# Reading a Binding Site, One Substitution at a Time

A tyrosine on a helix of the target sets the tone for this site: it is flat, greasy and aromatic, with a polar hydroxyl at its tip. Around it lie more oily side chains and several charged ones, so a binder has to satisfy both kinds of neighbor.

The target is a KilA-N domain-containing protein from Trichomonas vaginalis, and the binder is a minibinder of 85 residues. Structures and outcomes alike are computed, not measured: every verdict on binding is a prediction that rests on a modeled interface score.

Target sequence: MKEDKSLQKRIPRSVPKGKEKNYKYMIYTEEMENEEDRDMVMLHLVRRNNKSFYDLAKIYKSDRNWFYRENLPISMTPNEDVKQIVQDTLPQTHYDIKGCTIFTFKEDLPLLKEKITEYFDNFKQAG

Starting binder sequence: GLSPEEKAEYEEMFAEGRELYEEFLAEGIDDERLNLMARLMLQLIDEVANPEEYEEEEGDEESDYQYVAASIRYFKRLLARRRRQ

Modelled complex:
């Protein structure tokens, strides 16, 4: 009598109700404060679905917004994956990671961008 | 995560940043892009400081704090460049 309805209600929702949770991922740059570190750069890693983050990213354009993707699923762990890509791509002497900020050399950015882009492009194809 | 000391340091910076944006907007400068930045940053600071009230998705507190701090520093640099013109 009620088993079919009970089973349907017992299955957890696979997609959150209400607003679609299409996460945006941003990597933005910041120059080092010290002149002696001018050949280095900070990469700040952010995943949010907050409108203010998105609107600011669009305003920053290429001046700060180094990498951007949207429509990422909640199950993805892009911050951890990007940190792993840096560790797999660069010698240990070329980077440092503190929280969600990566310190690296400006000369390494083209290679990192290539590898990060390949990761996200392959993930999007699978999704 | 952030230690209580680190969080307090960020929140002090956010309070100074809020004052910076409010003073900028009060000047009434006719610069649509900078005005929009300032308004968005005030909203973002509130969202990061009061996540329950805005019902945003779970974020990484450290990542959010680092982004806001970096954005405040960026705005200061934009203002410095503007004053040279």
């Amino acid at each position: 009598m009620k088993e079919d309805k009970s089973l349907q209600k017992r299955i957890p929702r696979s997609v959150p109700k209400g607003k679609e949770k299409n996460y945006k991922y941003m990597i933005y740059t910041e120059e080092m404060e010290n002149e002696e570190d001018r050949d280095m750069v900070m990469l700040h890693l952010v995943r949010r679905n907050n409108k203010s983050f998105y609107d600011l990213a669009k305003i920053y354009k290429s001046d700060r917004n180094w990498f951007y993707r949207e429509n990422l699923p909640i199950s993805m762990t892009p911050n951890e994956d990007v940190k792993q890509i840096v560790q797999d791509t660069l010698p240990q002497t070329h980077y440092d990671i503190k929280g969600c900020t990566i310190f690296t050399f400006k000369e390494d950015l083209p290679l990192l961008k290539e590898k990060i882009t390949e990761y996200f492009d392959n993930f999007k194809q699978a999704g | 995560g952030l230690s209580p000391e680190e969080k307090a340091e960020y929140e002090e910076m956010f309070a100074e940043g809020r004052e910076l944006y409010e003073e900028f907007l009060a000047e009434g400068i006719d610069d649509e892009r900078l005005n929009l930045m300032a308004r968005l940053m005030l909203q973002l600071i509130d969202e990061v400081a009061n996540p329950e009230e805005y019902e945003e998705e779970e974020g990484d507190e450290e990542s959010d704090y680092q982004y806001v701090a970096a954005s405040i520093r960026y705005f200061k640099r934009l203002l410095a460049r503007r004053r040279r013109q």

The tyrosine is the target's Y60. It shares its helical surface with the target's L56 and I59, while the target's R64 lies close by. The binder meets this region mainly with its helices 2 and 3. Each candidate below is compared with the reference, the best design so far, which at first is the starting binder. Try to guess each answer before reading the solution.

## 1. Q43H

Problem: Binder residue 43 lies on helix 2. Q43H replaces a neutral amide with an aromatic ring that can also form hydrogen bonds. How does the candidate compare with the reference?

Solution: Predicted affinity stays about level, and the reference is unchanged. Both Q43 and H43 only graze the target's S52, and the neighboring binder residue L44 loses its own contact with S52. The likely reason for the small effect is that this side chain does little at the interface in either form.

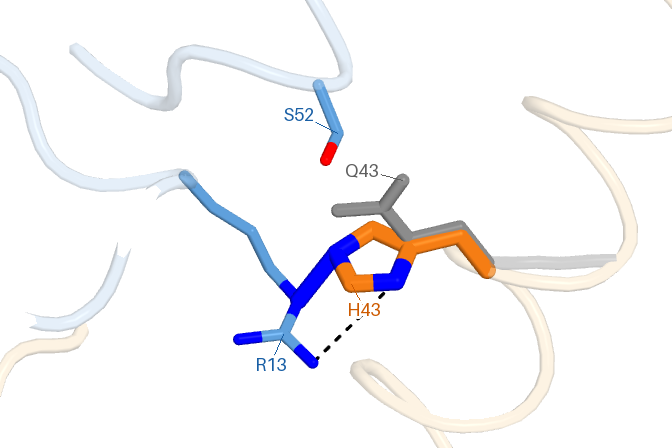
Close-up of Q43H near target residues R13 and S52, with the old side chain in gray, the new one in orange and the target in blue. Throughout, dashed lines are the polar contacts of just the one model drawn; the text counts only contacts that most of the models share.

## 2. Y67F and R77K

Problem: Both positions are on binder helix 3. Y67F removes a hydroxyl from an aromatic ring, and R77K exchanges one positive side chain for another. What do the two do together?

Solution: Predicted affinity rises, and this candidate becomes the reference. Y67 lies against the target's Y28, V46, F53 and Y60, and its backbone hydrogen-bonds to Y28. F67 gives up that hydrogen bond but keeps all four neighbors and adds M26 and L56. Residue 77 stays at the edge of contact with the target's E30. A purely greasy ring may suit this pocket better, though the pair alone cannot say which substitution matters.

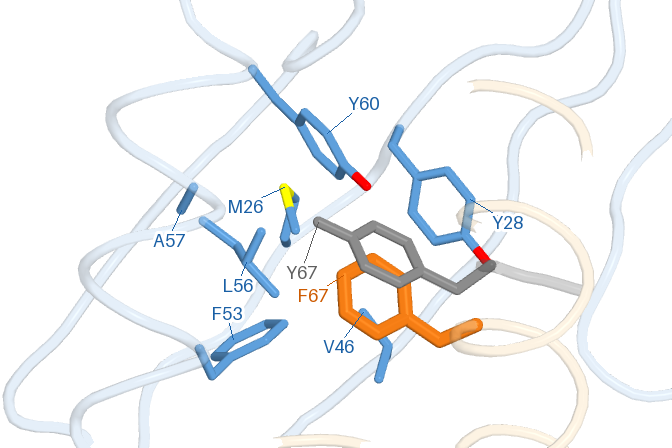
Close-up of Y67F with target residues M26, Y28, V46, F53, L56, A57 and Y60.

## 3. E53I

Problem: Binder residue 53 is in the loop between helices 2 and 3. E53I trades a negative charge for a greasy, branched side chain. Does the model favor it?

Solution: No; the candidate is less likely to bind, by the model, and the reference stays. Neither E53 nor I53 has a lasting contact with the target. Elsewhere, binder R33 loses a salt bridge with the target's D63, and M41 loses L56 while M37 gains it. Those shifts may contribute, but no direct contact explains the result.

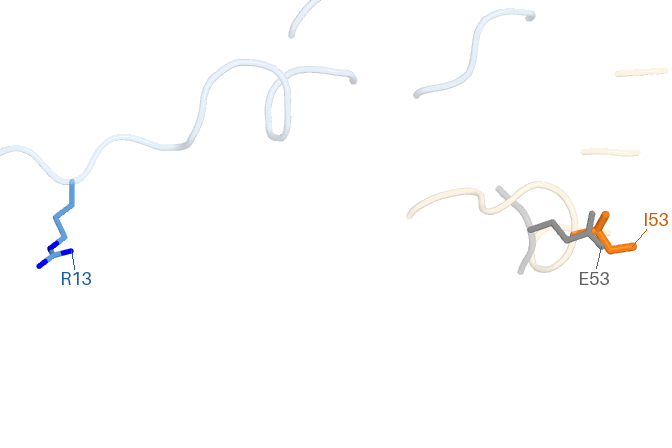
Close-up of E53I, with target residue R13 drawn.

## 4. Y74D

Problem: Binder residue 74 is on helix 3. Y74D replaces a large aromatic side chain with a small, negatively charged one. Which does the model prefer?

Solution: The aspartate: predicted affinity rises, and the candidate is the new reference. Y74 touches the target's Y60, D63 and R64 and hydrogen-bonds to D63. D74 drops Y60 and D63 but forms a salt bridge with R64. The binder also settles into a somewhat different pose, and R33 loses its salt bridge with D63. Opposite charges meeting at R64 are a plausible source of the gain.

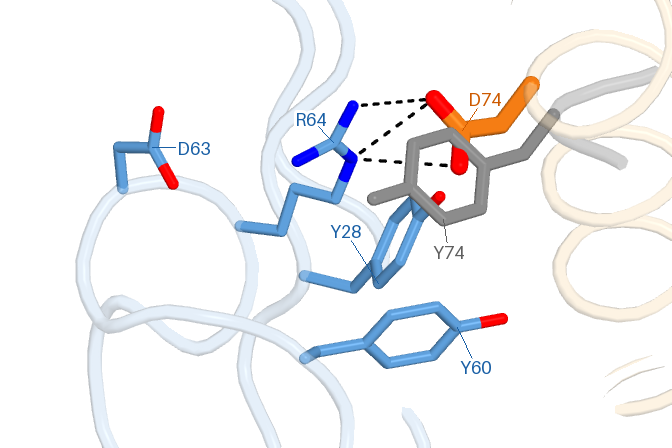
Close-up of Y74D with target residues Y28, Y60, D63 and R64.

## 5. E57G

Problem: Binder residue 57 is in the loop before helix 3. E57G removes the whole side chain, charge included. What is the effect?

Solution: The model sees no real difference, so the reference is kept. E57 touches the target's Y23 and hydrogen-bonds to it. G57 has no side chain to do this, but its backbone hydrogen-bonds to the target's R48 and N49. One set of polar contacts may simply make up for the other.

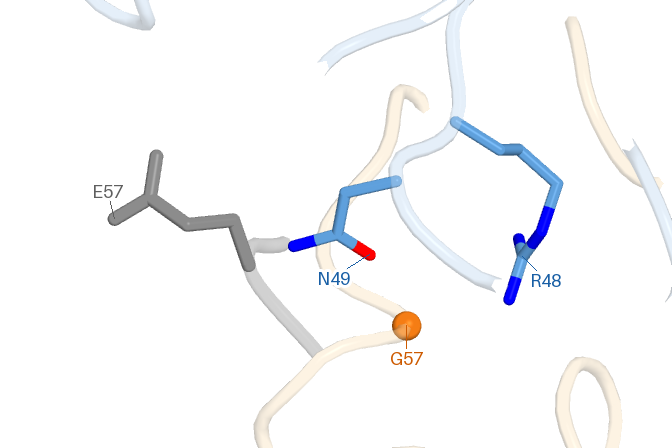
Close-up of E57G with target residues R48 and N49.

## 6. E12A

Problem: Binder residue 12 is on helix 1. E12A cuts a charged side chain down to a methyl group. Does predicted binding move?

Solution: Hardly at all; the candidate ranks level with the reference, which remains. Neither E12 nor A12 has a lasting contact with the target. Binder E47 gains a salt bridge with the target's R48, and E58 gains a contact with Y23, yet neither lifts the prediction. Distance from the interface is the simplest explanation.

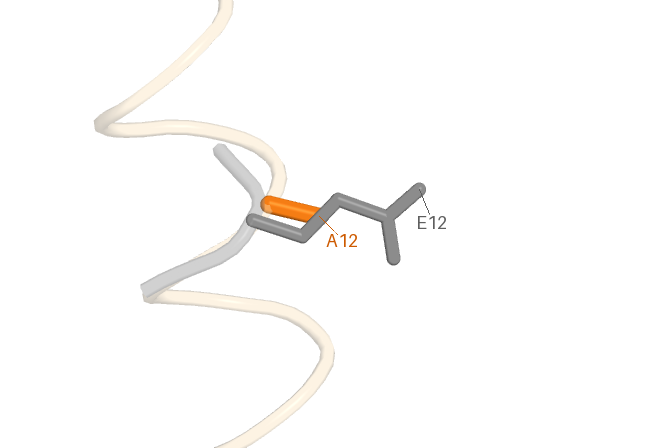
Close-up of E12A, where no target residue is close enough to be drawn.

## 7. E53N

Problem: Loop position 53 returns. E53N removes the negative charge, as isoleucine did, but keeps a polar side chain. Where does it land?

Solution: The candidate is more likely to bind, by the model, and it becomes the reference. N53, like E53, has no lasting contact with the target; the one change listed nearby is that binder L44 now reaches the target's L56. The contacts do not really explain the gain. Set beside E53I, it suggests that this loop accepts losing the charge but prefers to stay polar.

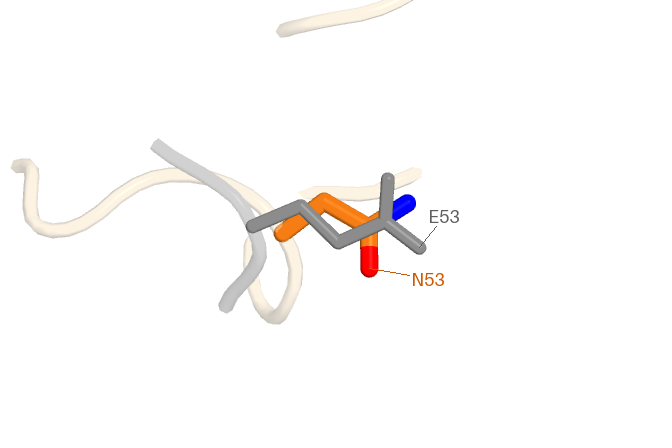
Close-up of E53N, where no target residue is close enough to be drawn.

## 8. Q66E and D74E

Problem: Both positions are on binder helix 3. Q66E turns a neutral amide into an acid, and D74E lengthens an acid by one carbon. Can the interface take both?

Solution: Not according to the model: predicted affinity falls sharply, and the reference stands. Q66 hydrogen-bonds to the backbone of the target's K98 and C100 and to T101. E66 keeps C100 and T101 but loses K98. At position 74, the salt bridge between D74 and the target's R64 shrinks to a marginal contact. Either loss could matter, and this candidate cannot separate them.

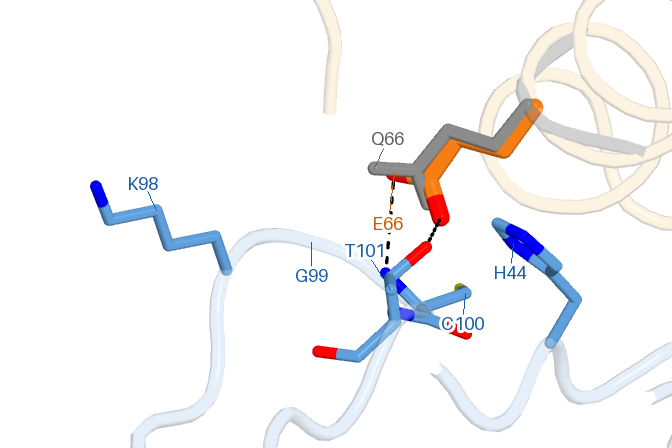
Close-up of Q66E with target residues H44, K98, G99, C100 and T101.

## 9. E12A, on the newer reference

Problem: E12A comes back, now on a reference that carries N53. Does the changed background alter the answer?

Solution: It does not. Predicted affinity is again essentially flat, and the reference is retained. Residue 12 has no lasting target contact before or after, and no other contact changes. Helix 1 appears to be out of the target's reach at this point.

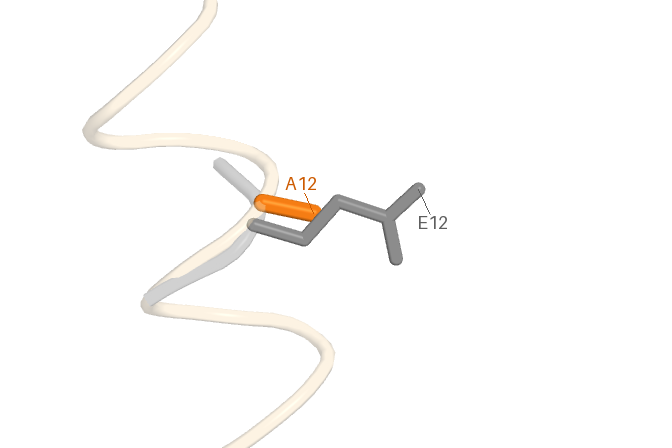
Close-up of E12A on the newer reference, where no target residue is close enough to be drawn.

## 10. E57G and R82H

Problem: E57G also returns, joined by R82H near the end of binder helix 3, where a histidine replaces an arginine. What does the pair do?

Solution: The two leave the prediction about where it was, and the reference does not change. E57 now rests against the target's I74, and G57 swaps that for a backbone hydrogen bond to N49. Residue 82 has no lasting contact in either form. Binder K77 gains a salt bridge with the target's E33, without visible benefit.

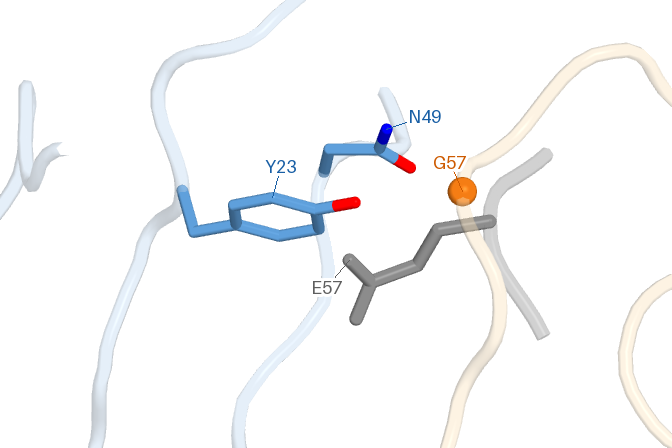
Close-up of E57G with target residues Y23 and N49.

## 11. R73D

Problem: Binder residue 73 is on helix 3. R73D reverses its charge from positive to negative. How much does that matter?

Solution: A great deal: the candidate is far less likely to bind, by the model, and the reference holds. R73 forms a salt bridge with the target's E30. With D73, the model no longer places the binder reliably, so no new contacts can be read. An aspartate facing E30 would probably repel it.

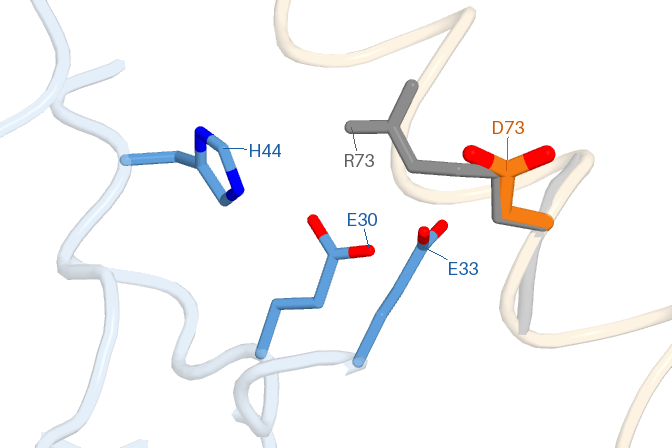
Close-up of R73D with target residues E30, E33 and H44.

## 12. R33G and L44Q

Problem: Both positions are on binder helix 2. R33G removes a long, charged side chain, and L44Q makes a greasy one polar. What follows?

Solution: Predicted affinity drops steeply, and the reference is kept. R33 hydrogen-bonds to the backbone of the target's I59 and lies against it, although it also sits near the like-charged R64. L44 touches the target's R48 and L56. The candidate has no dependable pose. Losing either side chain might be costly, but the two are not tested apart.

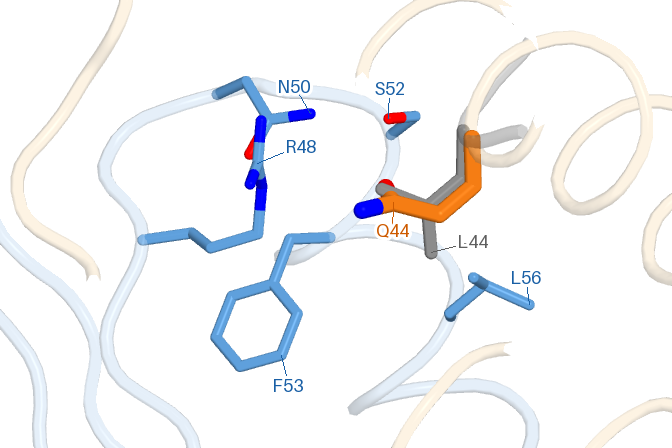
Close-up of L44Q with target residues R48, N50, S52, F53 and L56.

## 13. R82H

Problem: R82H now stands alone near the end of binder helix 3. Does it change anything by itself?

Solution: The model rates the candidate and the reference as near equals, so the reference stays. Neither R82 nor H82 makes a lasting contact with the target, and nothing shifts elsewhere. That fits a side chain lying beyond the interface.

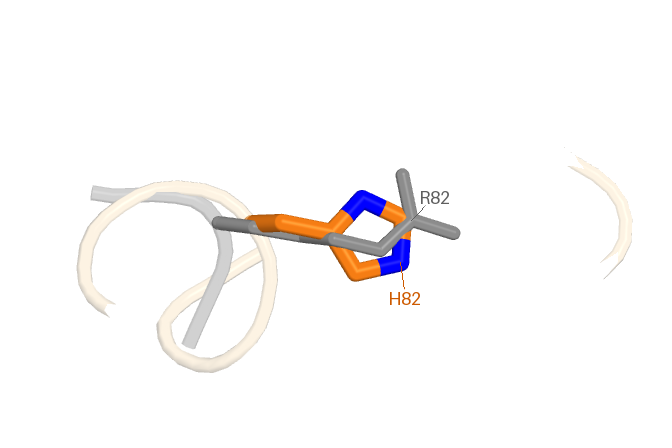
Close-up of R82H, where no target residue is close enough to be drawn.

## 14. F67Y

Problem: F67Y restores the starting tyrosine at position 67 of helix 3 and leaves everything else alone. Is one hydroxyl enough to matter?

Solution: Yes, and heavily: predicted affinity falls a long way, and the reference survives. Y67 keeps the target's M26, Y28, V46 and F53 but loses Y60. On helix 2, R33 loses I59, L40 loses S52 and L44 loses R48. The added polar group probably fits poorly among these mostly greasy neighbors. This isolates position 67 and supports phenylalanine there.

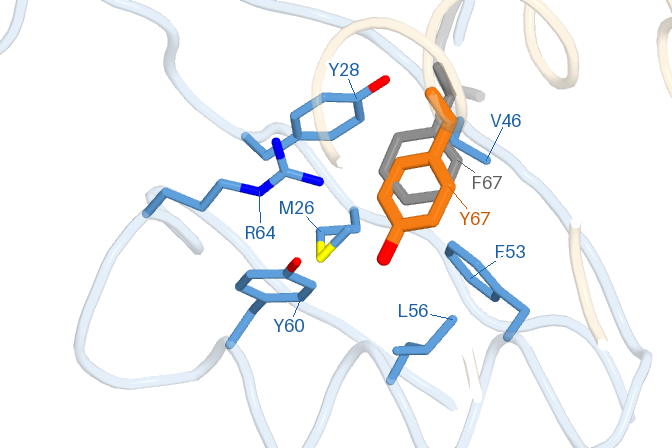
Close-up of F67Y with target residues M26, Y28, V46, F53, L56, Y60 and R64.

## 15. L78A

Problem: Binder residue 78 is on helix 3. L78A trims a greasy side chain to a methyl group. Is the lost bulk missed?

Solution: Apparently not; the prediction is much the same, and the reference remains. L78 only brushes the target's R64, and A78 has no lasting contact. L40 loses S52 while K77 gains a salt bridge with E33. With so little contact to begin with, there is little to lose.

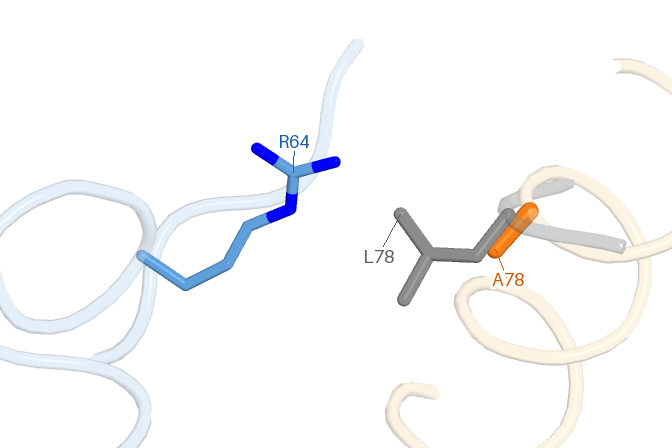
Close-up of L78A with target residue R64.

## 16. R33P and F67Y

Problem: R33P puts a proline into binder helix 2, and F67Y again adds the hydroxyl on helix 3. What does the combination do?

Solution: The candidate is much less likely to bind, by the model, and the reference is untouched. R33's hydrogen bond to the backbone of I59 and F67's greasy contacts can no longer be traced, because the pose is unreliable. F67Y alone already brings a large fall, so the share due to proline, a known helix disruptor, stays unknown.

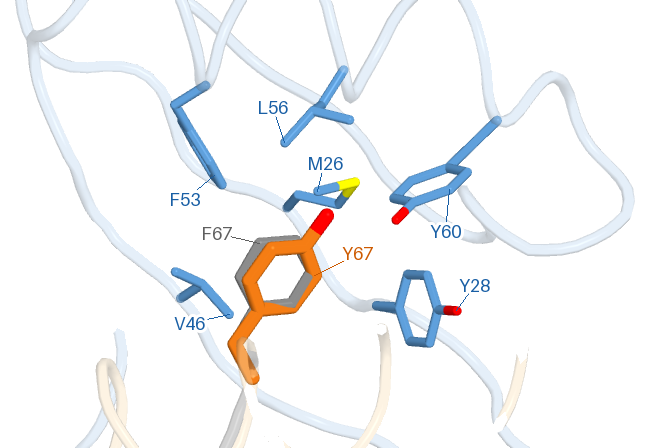
Close-up of F67Y with target residues M26, Y28, V46, F53, L56 and Y60.

## 17. F67Q

Problem: F67Q replaces the aromatic ring at position 67 with a polar amide. Can it take the ring's place?

Solution: It cannot, in the model's view: predicted affinity collapses, and the reference is retained. F67 sits among the target's M26, Y28, V46, F53 and Y60, whereas the Q67 candidate has no trustworthy pose. Glutamine is neither aromatic nor greasy, which likely makes it a poor match for those neighbors.

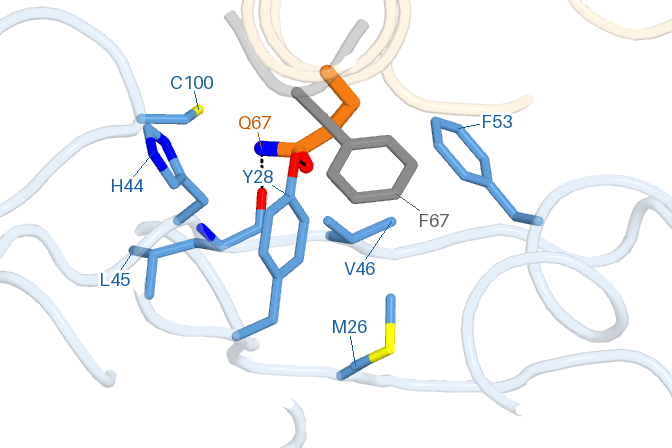
Close-up of F67Q with target residues M26, Y28, H44, L45, V46, F53 and C100.

## 18. E56S

Problem: Binder residue 56 is in the loop before helix 3. E56S swaps a negative side chain for a small polar one. What changes?

Solution: Very little; predicted affinity is steady, and the reference stands. E56 lightly touches the target's K19, N49 and N50, while S56 keeps only a light touch on N49. K77 again gains a salt bridge with E33. The original contacts were probably too weak to be missed.

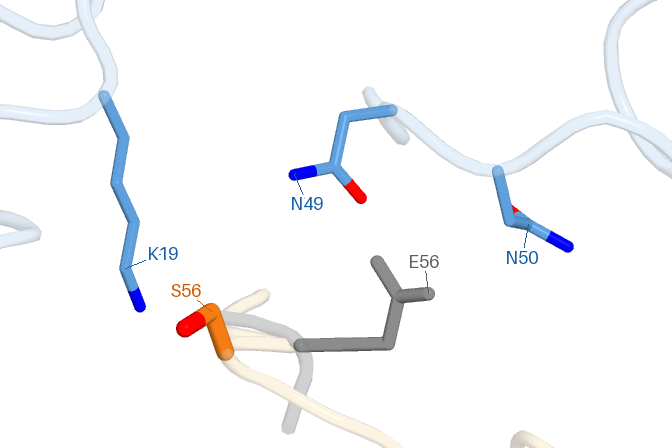
Close-up of E56S with target residues K19, N49 and N50.

## What this target wants from a binder

The best design is the reference set by E53N. It carries Y67F, R77K, Y74D and E53N, and the model ranks it far above the starting binder.

Final binder sequence: GLSPEEKAEYEEMFAEGRELYEEFLAEGIDDERLNLMARLMLQLIDEVANPENYEEEEGDEESDYQFVAASIRDFKKLLARRRRQ

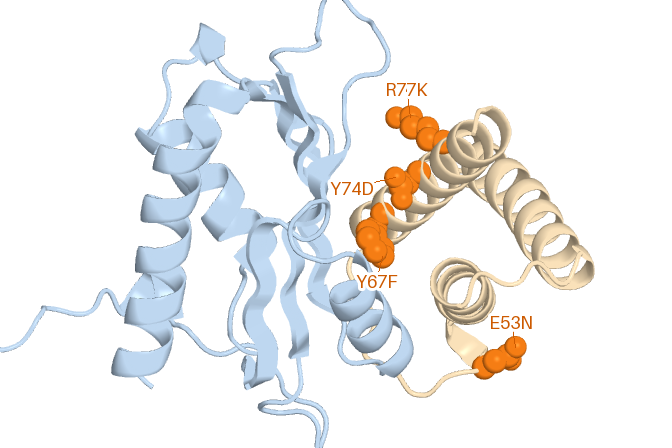
The whole final complex, with the target in pale blue, the binder in pale orange and the side chains that differ from the start as orange spheres.

The predictions favor a greasy aromatic at binder position 67, set among the target's M26, Y28, V46, F53 and Y60. Phenylalanine does best there; tyrosine and glutamine both cost heavily. Position 73 wants a positive charge facing the target's E30, and an acid should be avoided.

Position 74 favors aspartate, which pairs with the target's R64. Glutamate there was tried only alongside Q66E, so the blame for that fall is shared. Glutamine at 66, with its hydrogen bonds around K98, C100 and T101, is worth keeping for the same reason. R33 and L44 also look worth keeping, but their replacements were never tested alone.

Binder residues L36, M37, L40 and M41 cover the target's L56, I59 and Y60 in the final model, and D64 pairs with R48. None of them was varied, so their importance is inferred from contacts only.

In the loop, position 53 favors asparagine over glutamate and disfavors isoleucine, for reasons the contacts leave open. Positions 12, 43, 56, 57, 78 and 82 tolerate the changes tried, which makes them reasonable places to adjust other properties. Whether any of these designs binds in reality remains unknown.